# Side-chain swaps in a minibinder for ribosomal protein L11 methyltransferase

The target was ribosomal protein L11 methyltransferase from Synergistota, possibly a single domain of it.

Target sequence: MLELMESTPLEGKAVADIGTGSGILAIAAARLGARSVVARDLDPAVMPEIQENCRLNAVPPEVVTAEVGDLLKDFRHRVDLVVANILLEPLLTMLPHLREALLPGGRAIFSGMVQKERERFLEALREHRFDVQEERSRGEWWGVAVAPEAGSEPSGA

Starting binder: DLIRFMYREAPSVKRKAKEMSPERAGFYVFEELEALRVIVRASGDEEAEELFEEIEEELLEFLRELQ

The predicted pose of the binder on its target:
């Protein structure tokens, strides 16, 4: 995840961290210069943990904001970068909603998948018309940065 | 502060990882370590950098024991 994020300029950018857990990835994004980060998780019990972790790392509450939500369902933000380090099946369910969450020129970074899942996810990306920008692997772990395919406009709608 | 965050984070990661399958635990621990590394590097705190190396070794050893 973060090797791909470090190669992606975050200075002044809006970021969404989907499935944030403790908020550590959102805090890392803020340290990399993100202007704002929306940290979203399905479990409301993580909200106090995120707030405390931001405080311990001197991250202002106006930079990292936490919210409860189911992946990208009813996600009411548009960002320059979506990051998600969650299981394959939830990632697959996010793809139909990903384009709506991105500003023009926006990208997404997905990581934490295992090598055997790579082909399934690449096929899903192609079906939803996302281009692979960059891949990284480290042992069994695999991550990918993607962007909407150029000219991927709704056809026949 | 960062050092207190790090001391709290490592046991929390192990506790959560024990509730997962070994494959998912490895994935989870790897994510936590990468994010922590970025935070520590951004701090410029040499004590935190040394502690990170200890935590990384501890968590990787923990993952080997889960196999």
């Amino acid at each position: 995840m973060l090797e791909l994020m470090e190669s992606t300029p975050l200075e002044g950018k809006a970021v969404a961290d989907i499935g944030t857990g403790s908020g550590i990835l959102a805090i890392a994004a803020a340290r990399l210069g993100a202007r704002s980060v929306v940290a979203r998780d399905l479990d409301p019990a993580v909200m106090p943990e995120i707030q405390e972790n931001c405080r311990l790392n001197a991250v202002p509450p106006e930079v990292v904001t936490a919210e409860v939500g189911d992946l990208l369902k009813d996600f009411r933000h548009r960002v320059d970068l979506v990051v998600a380090n969650i299981l394959l099946e939830p990632l697959l369910t996010m793809l139909p909603h990903l384009r709506e969450a991105l500003l023009p020129g926006g990208r997404a970074i997905f990581s934490g998948m295992v090598q055997k899942e790579r082909e399934r996810f690449l096929e899903a990306l192609r079906e939803h018309r996302f281009d692979v920008q960059e891949e990284r692997s480290r042992g069994e772990w695999w991550g990918v940065a993607v962007a909407p395919e150029a000219g991927s406009e709704p056809s026949g709608a | 502060d960062l050092i207190r965050f790090m001391y709290r984070e490592a046991p929390s990661v192990k506790r959560k990882a024990k509730e997962m399958s070994p494959e998912r635990a490895g994935f989870y621990v790897f994510e936590e370590l990468e994010a922590l590394r970025v935070i520590v590097r951004a701090s410029g705190d040499e004590e935190a950098e040394e502690l990170f190396e200890e935590i990384e070794e501890e968590l990787l050893e923990f993952l080997r024991e889960l196999q």

Every structure and binding outcome described here was predicted by computation, not measured.

## The helical bundle and the target surface around Ile24

The first variant, p.Glu56Lys, reversed a charge on binder helix 3, where the glutamate had no lasting target contact. It scored level with its parent, the best design so far, and was set aside. Lysine found no partner either, which probably explained the indifference.

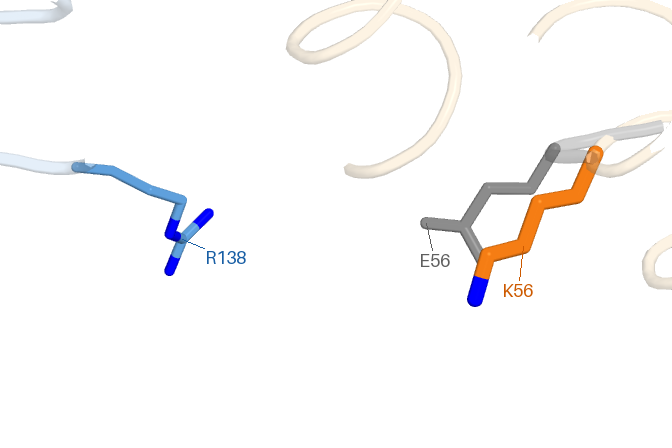
The p.Glu56Lys swap and target Arg138, with the old side chain gray, the new one orange and target residues blue. Each close-up shows one of several predicted models, with close polar atoms joined by dashes; the text goes by what most predictions agree on, which may be fewer bonds.

In helix 1, p.Phe5Thr replaced a ring that rested against target Ile24, Asn53, Leu56 and Asn57. Predicted binding was far weaker, and the binder could not be placed reliably. Small, polar threonine presumably left unfilled the space that the ring had occupied.

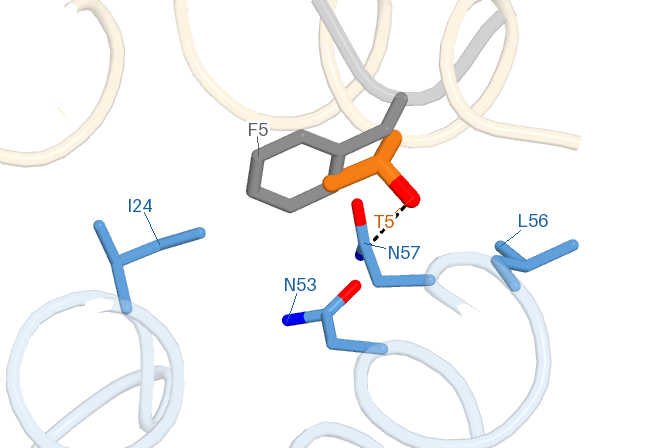
The p.Phe5Thr swap with target Ile24, Asn53, Leu56 and Asn57.

The swap p.Ile39Tyr enlarged a helix 2 residue that lay against target Ile24, Ile27 and Ala28. This variant scored far below the parent and had no dependable binding position. The aliphatic patch may have lacked room for a rigid ring, or a partner for its hydroxyl.

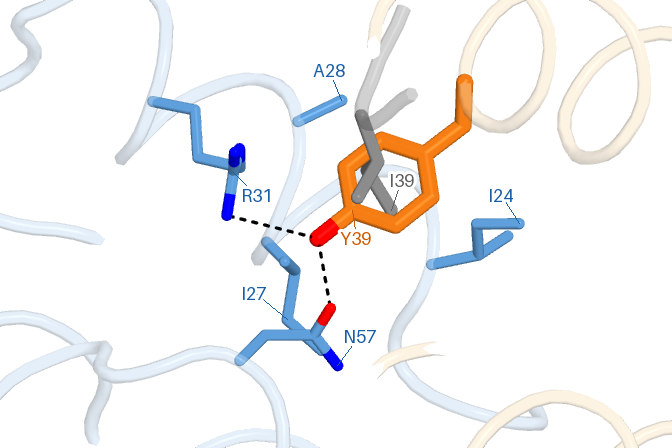
The p.Ile39Tyr swap with target Ile24, Ile27, Ala28, Arg31 and Asn57.

Three aromatics entered together in p.Arg24Tyr, p.Ala35Phe and p.Ile39Phe. Binder Arg24 had touched target Leu87, Ala35 had touched target Ile24, and Ile39 had covered the aliphatic patch. The result was a much poorer predicted binder with an uncertain placement. Crowding was a plausible cause, though no single swap could be blamed.

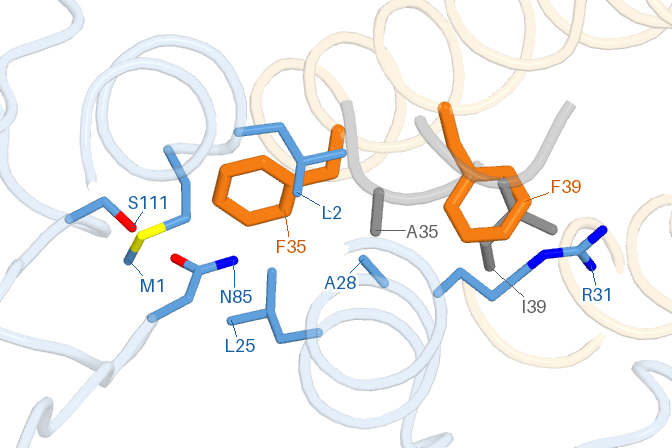
The p.Ala35Phe and p.Ile39Phe swaps with target residues including Leu2, Leu25, Ala28 and Arg31.

## Helix 2 and the target strands

Another variant combined p.Arg24Thr, p.Glu31Arg and p.Val38Asn. Besides the arginine's contact with target Leu87, this involved Glu31, hydrogen-bonded to target Asn85, and Val38, nestled among target Leu2, Ala28 and Leu32. It fell far below the parent, and no convincing complex emerged. Either the charge reversal or an amide among hydrophobic groups could have been costly.

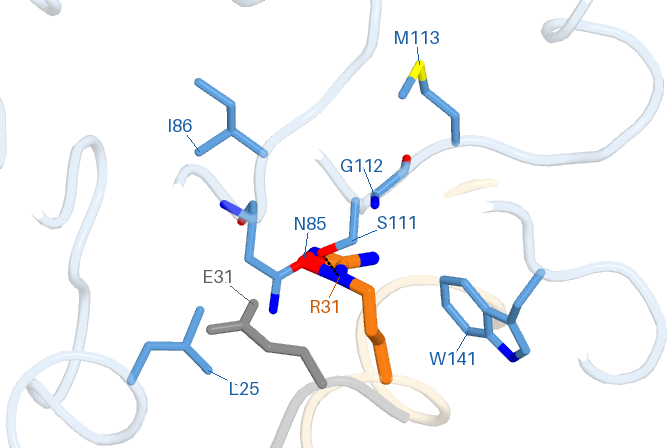
The p.Glu31Arg swap with target residues including Asn85, Ser111 and Trp141.

The swaps p.Phe27Asp, p.Glu31Gln and p.Glu34Thr came next. Phe27 had lain against target Ser111, Gly112 and Trp141, Glu31 had bonded to Asn85, and Glu34 had touched target Leu2 and hydrogen-bonded to the backbone of Met1 and Leu2. Predicted binding was weaker, with the binder's position in doubt. Burying a new charge or disturbing the glutamates' hydrogen bonds might have been responsible.

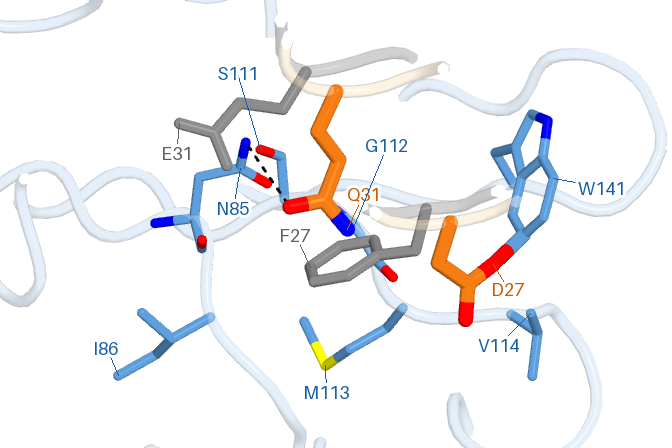
The p.Phe27Asp and p.Glu31Gln swaps with target residues including Asn85, Ser111, Gly112 and Trp141.

On its own, p.Phe27Asn substituted a neutral amide for the ring beside target Ser111, Gly112 and Trp141. The variant scored above the parent and replaced it. Asparagine retained only the Trp141 contact, so the contacts did not explain the gain. A compact, uncharged group may have fitted more easily beside the target backbone.

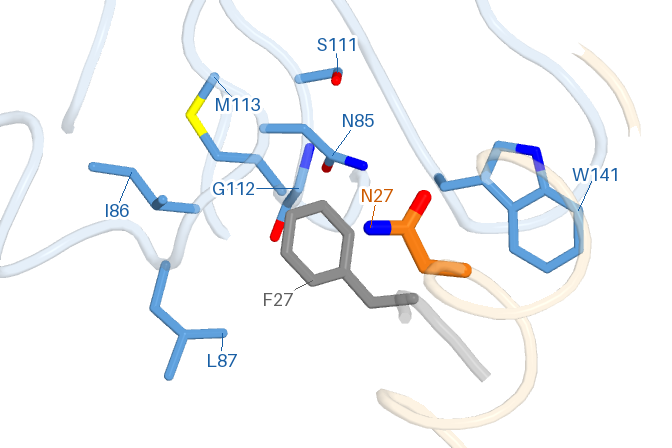
The p.Phe27Asn swap with target residues including Ser111, Gly112 and Trp141.

In this new parent, p.Glu34Asp shortened an acidic side chain that touched target Leu2. Predicted binding was essentially unchanged, and glutamate was retained. Aspartate kept that contact and added a salt bridge to target Arg138, perhaps worth little because water competes for exposed charges.

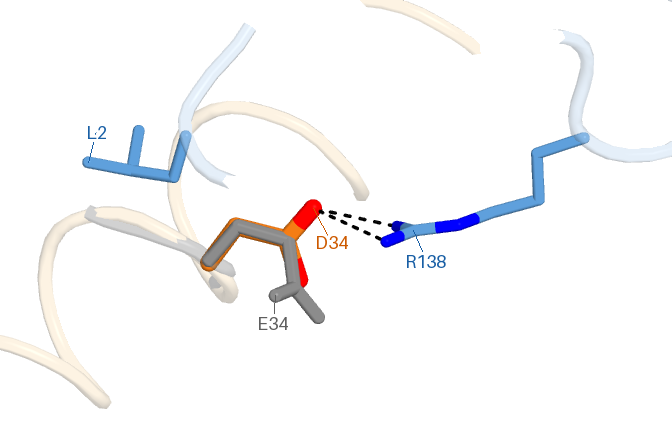
The p.Glu34Asp swap with target Leu2 and Arg138.

Three conservative swaps, p.Glu23Gln, p.Arg24Lys and p.Ala35Val, were then made together. Glu23 had touched target Val114 and paired with Lys116, while lying near the like-charged Glu140. Arg24 had touched Leu87 and paired with target Glu117, and Ala35 had faced target Ile24. The variant was a far poorer predicted binder and could not be positioned with confidence. Even valine may have been too bulky at position 35, although disturbed salt bridges offered another explanation.

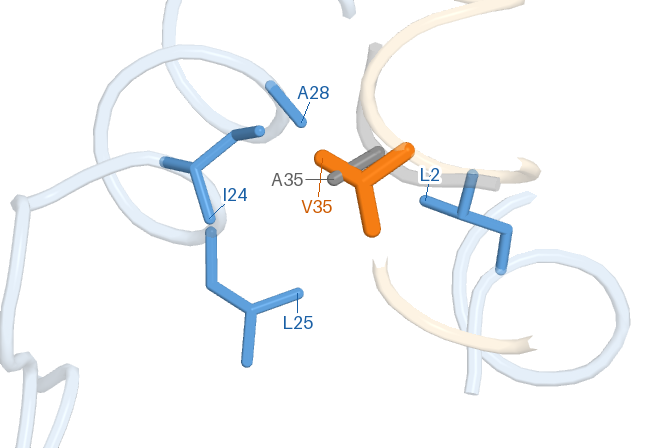
The p.Ala35Val swap with target Leu2, Ile24, Leu25 and Ala28.

## Helix 1 and its neighbours on helix 2

The combination p.Arg8Val, p.Ala35Tyr and p.Ile39Leu removed an arginine that formed a salt bridge with target Glu52 and a hydrogen bond with Asn53. It also altered the two residues that met target Ile24 from helix 2. It scored far below the parent, without a trustworthy placement. Every enlargement of Ala35 had now accompanied a large loss, suggesting a tight fit, though none was tested alone.

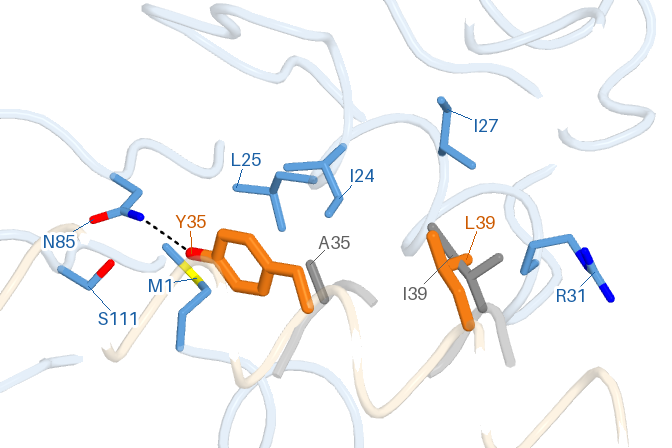
The p.Ala35Tyr and p.Ile39Leu swaps with target residues including Ile24, Leu25, Ile27 and Arg31.

At the binder's N-terminus, p.Asp1Ala changed a residue whose backbone hydrogen-bonded to that of target Leu56. The outcome was a poorer predicted binder. Alanine leaned against Leu56 without the bond. Since backbone bonds need no particular side chain, the terminus may have shifted, but the cause of the decline remained unclear.

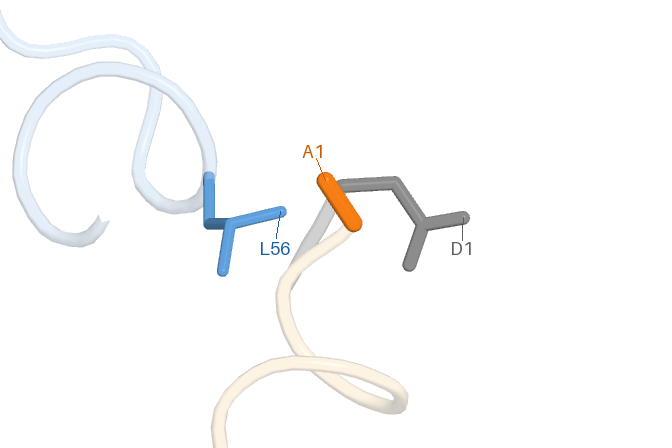
The p.Asp1Ala swap with target Leu56.

The swaps p.Arg8Met, p.Glu23Arg and p.Phe30Leu affected three sites: Arg8 at target Glu52 and Asn53, Glu23 at Val114, Lys116 and Glu140, and Phe30 against Trp141. Predicted binding weakened. Methionine only grazed target Leu56, leucine scarcely reached Trp141, and the new arginine sat near the positive Lys116. Lost salt bridges, repulsion and looser packing could each have contributed.

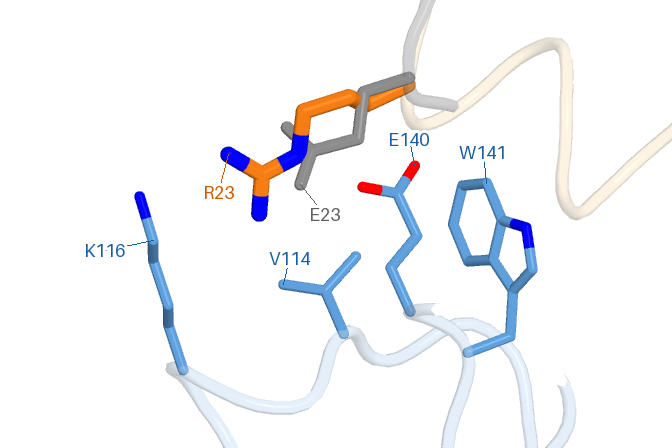
The p.Glu23Arg swap with target Val114, Lys116, Glu140 and Trp141.

## The interface margins and helix 3

On helix 3, p.Glu57Ala removed a carboxylate that had no consistent target partner. The variant scored about the same as the parent, which stayed in place. Alanine also remained clear of the target, consistent with a position outside the interface.

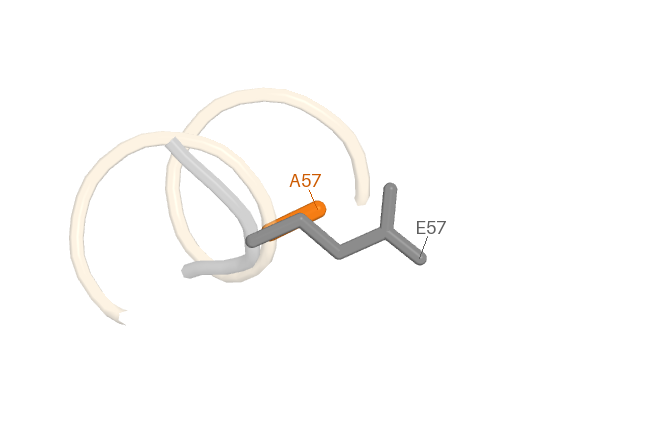
The p.Glu57Ala swap, with no target residue near enough to be drawn.

The swap p.Leu36Ile moved the branch point of a helix 2 side chain that just brushed target Ile24. It scored below the parent. Isoleucine made fuller contact with Ile24, but binder Glu23 lost its packing against target Val114. Branching near the backbone may have nudged the helix, trading one contact for another.

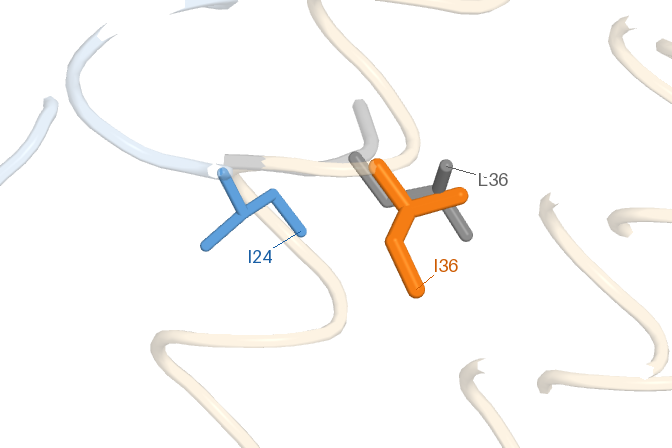
The p.Leu36Ile swap with target Ile24.

A further variant joined p.Asp1Gly, p.Glu9Ile and p.Ser12Arg. Asp1 had made the backbone bond to target Leu56, Glu9 had touched target Ile24 while lying near the acidic Glu49, and Ser12 had barely reached Glu49. Predicted binding was much stronger, and all three swaps were carried forward.

Arg12 lay against target Ser22 and Glu49 and formed a salt bridge with the latter. Ile9 kept the Ile24 contact without the repelling charge, while Gly1 only skimmed Leu56. Better charge matching around Glu49 was the likeliest explanation, although the swaps were never separated.

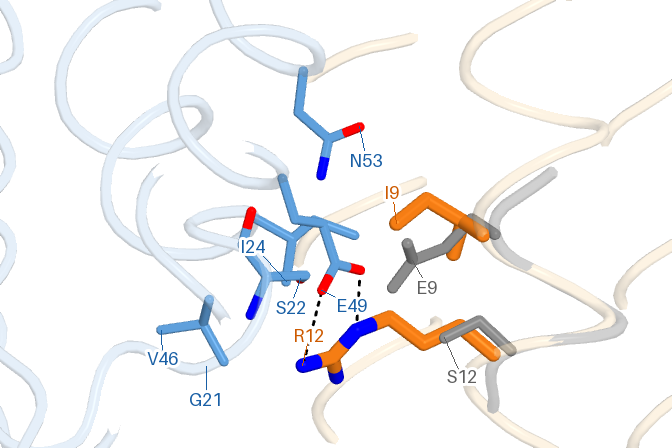
The p.Glu9Ile and p.Ser12Arg swaps with target residues including Ser22, Ile24 and Glu49.

In helix 3, p.Phe62Leu reduced a hydrophobic residue that made no stable target contact. The variant was a better predicted binder and became the parent. Leucine stayed off the target too, but binder Glu23 gained packing against Glu140, Arg24 against Val114, and Asn27 a hydrogen bond to the Trp141 backbone. Repacking within the binder may have adjusted how helix 2 was presented.

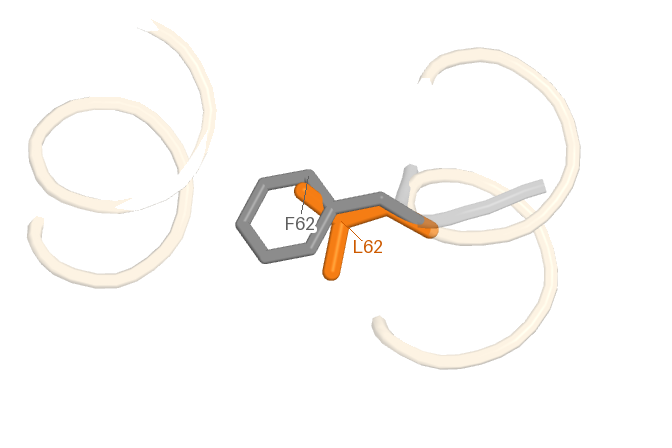
The p.Phe62Leu swap, with no target residue within drawing range.

## The interface as a whole

The best design carried p.Asp1Gly, p.Glu9Ile, p.Ser12Arg, p.Phe27Asn and p.Phe62Leu. It scored far above the starting binder, and its interface was predicted with confidence.

Final binder: GLIRFMYRIAPRVKRKAKEMSPERAGNYVFEELEALRVIVRASGDEEAEELFEEIEEELLELLRELQ

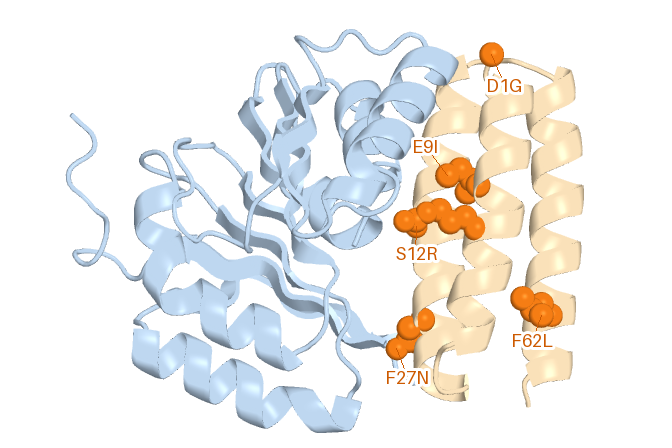
The final complex, with the target pale blue, the binder pale orange and side chains differing from the start as orange spheres.

The predictions favored a closely fitted hydrophobic centre on the target's helices. Binder Phe5 supplied a large ring beside target Ile24 and Leu56, Ile39 an aliphatic group against Ile27 and Ala28, and Leu36 an additional contact with Ile24. Evidence from combined swaps also supported a small Ala35 and a nonpolar Val38.

Around this centre, the favored design matched target Glu49, Glu52 and Glu117 with binder Arg12, Arg8 and Arg24, and left position 9 uncharged. Near target Trp141, the predictions preferred a small neutral amide at position 27, alongside the retained Phe30 and hydrogen-bonding Glu31. Either acid served at position 34, the swaps at 56 and 57 made little difference, and leucine was preferred to phenylalanine at 62.

The predictions argued against shrinking Phe5, placing a ring at 39, or introducing alanine at 1 or isoleucine at 36. More tentatively, they disfavored enlarging Ala35, removing Arg8, and putting positive charge at 23 or 31.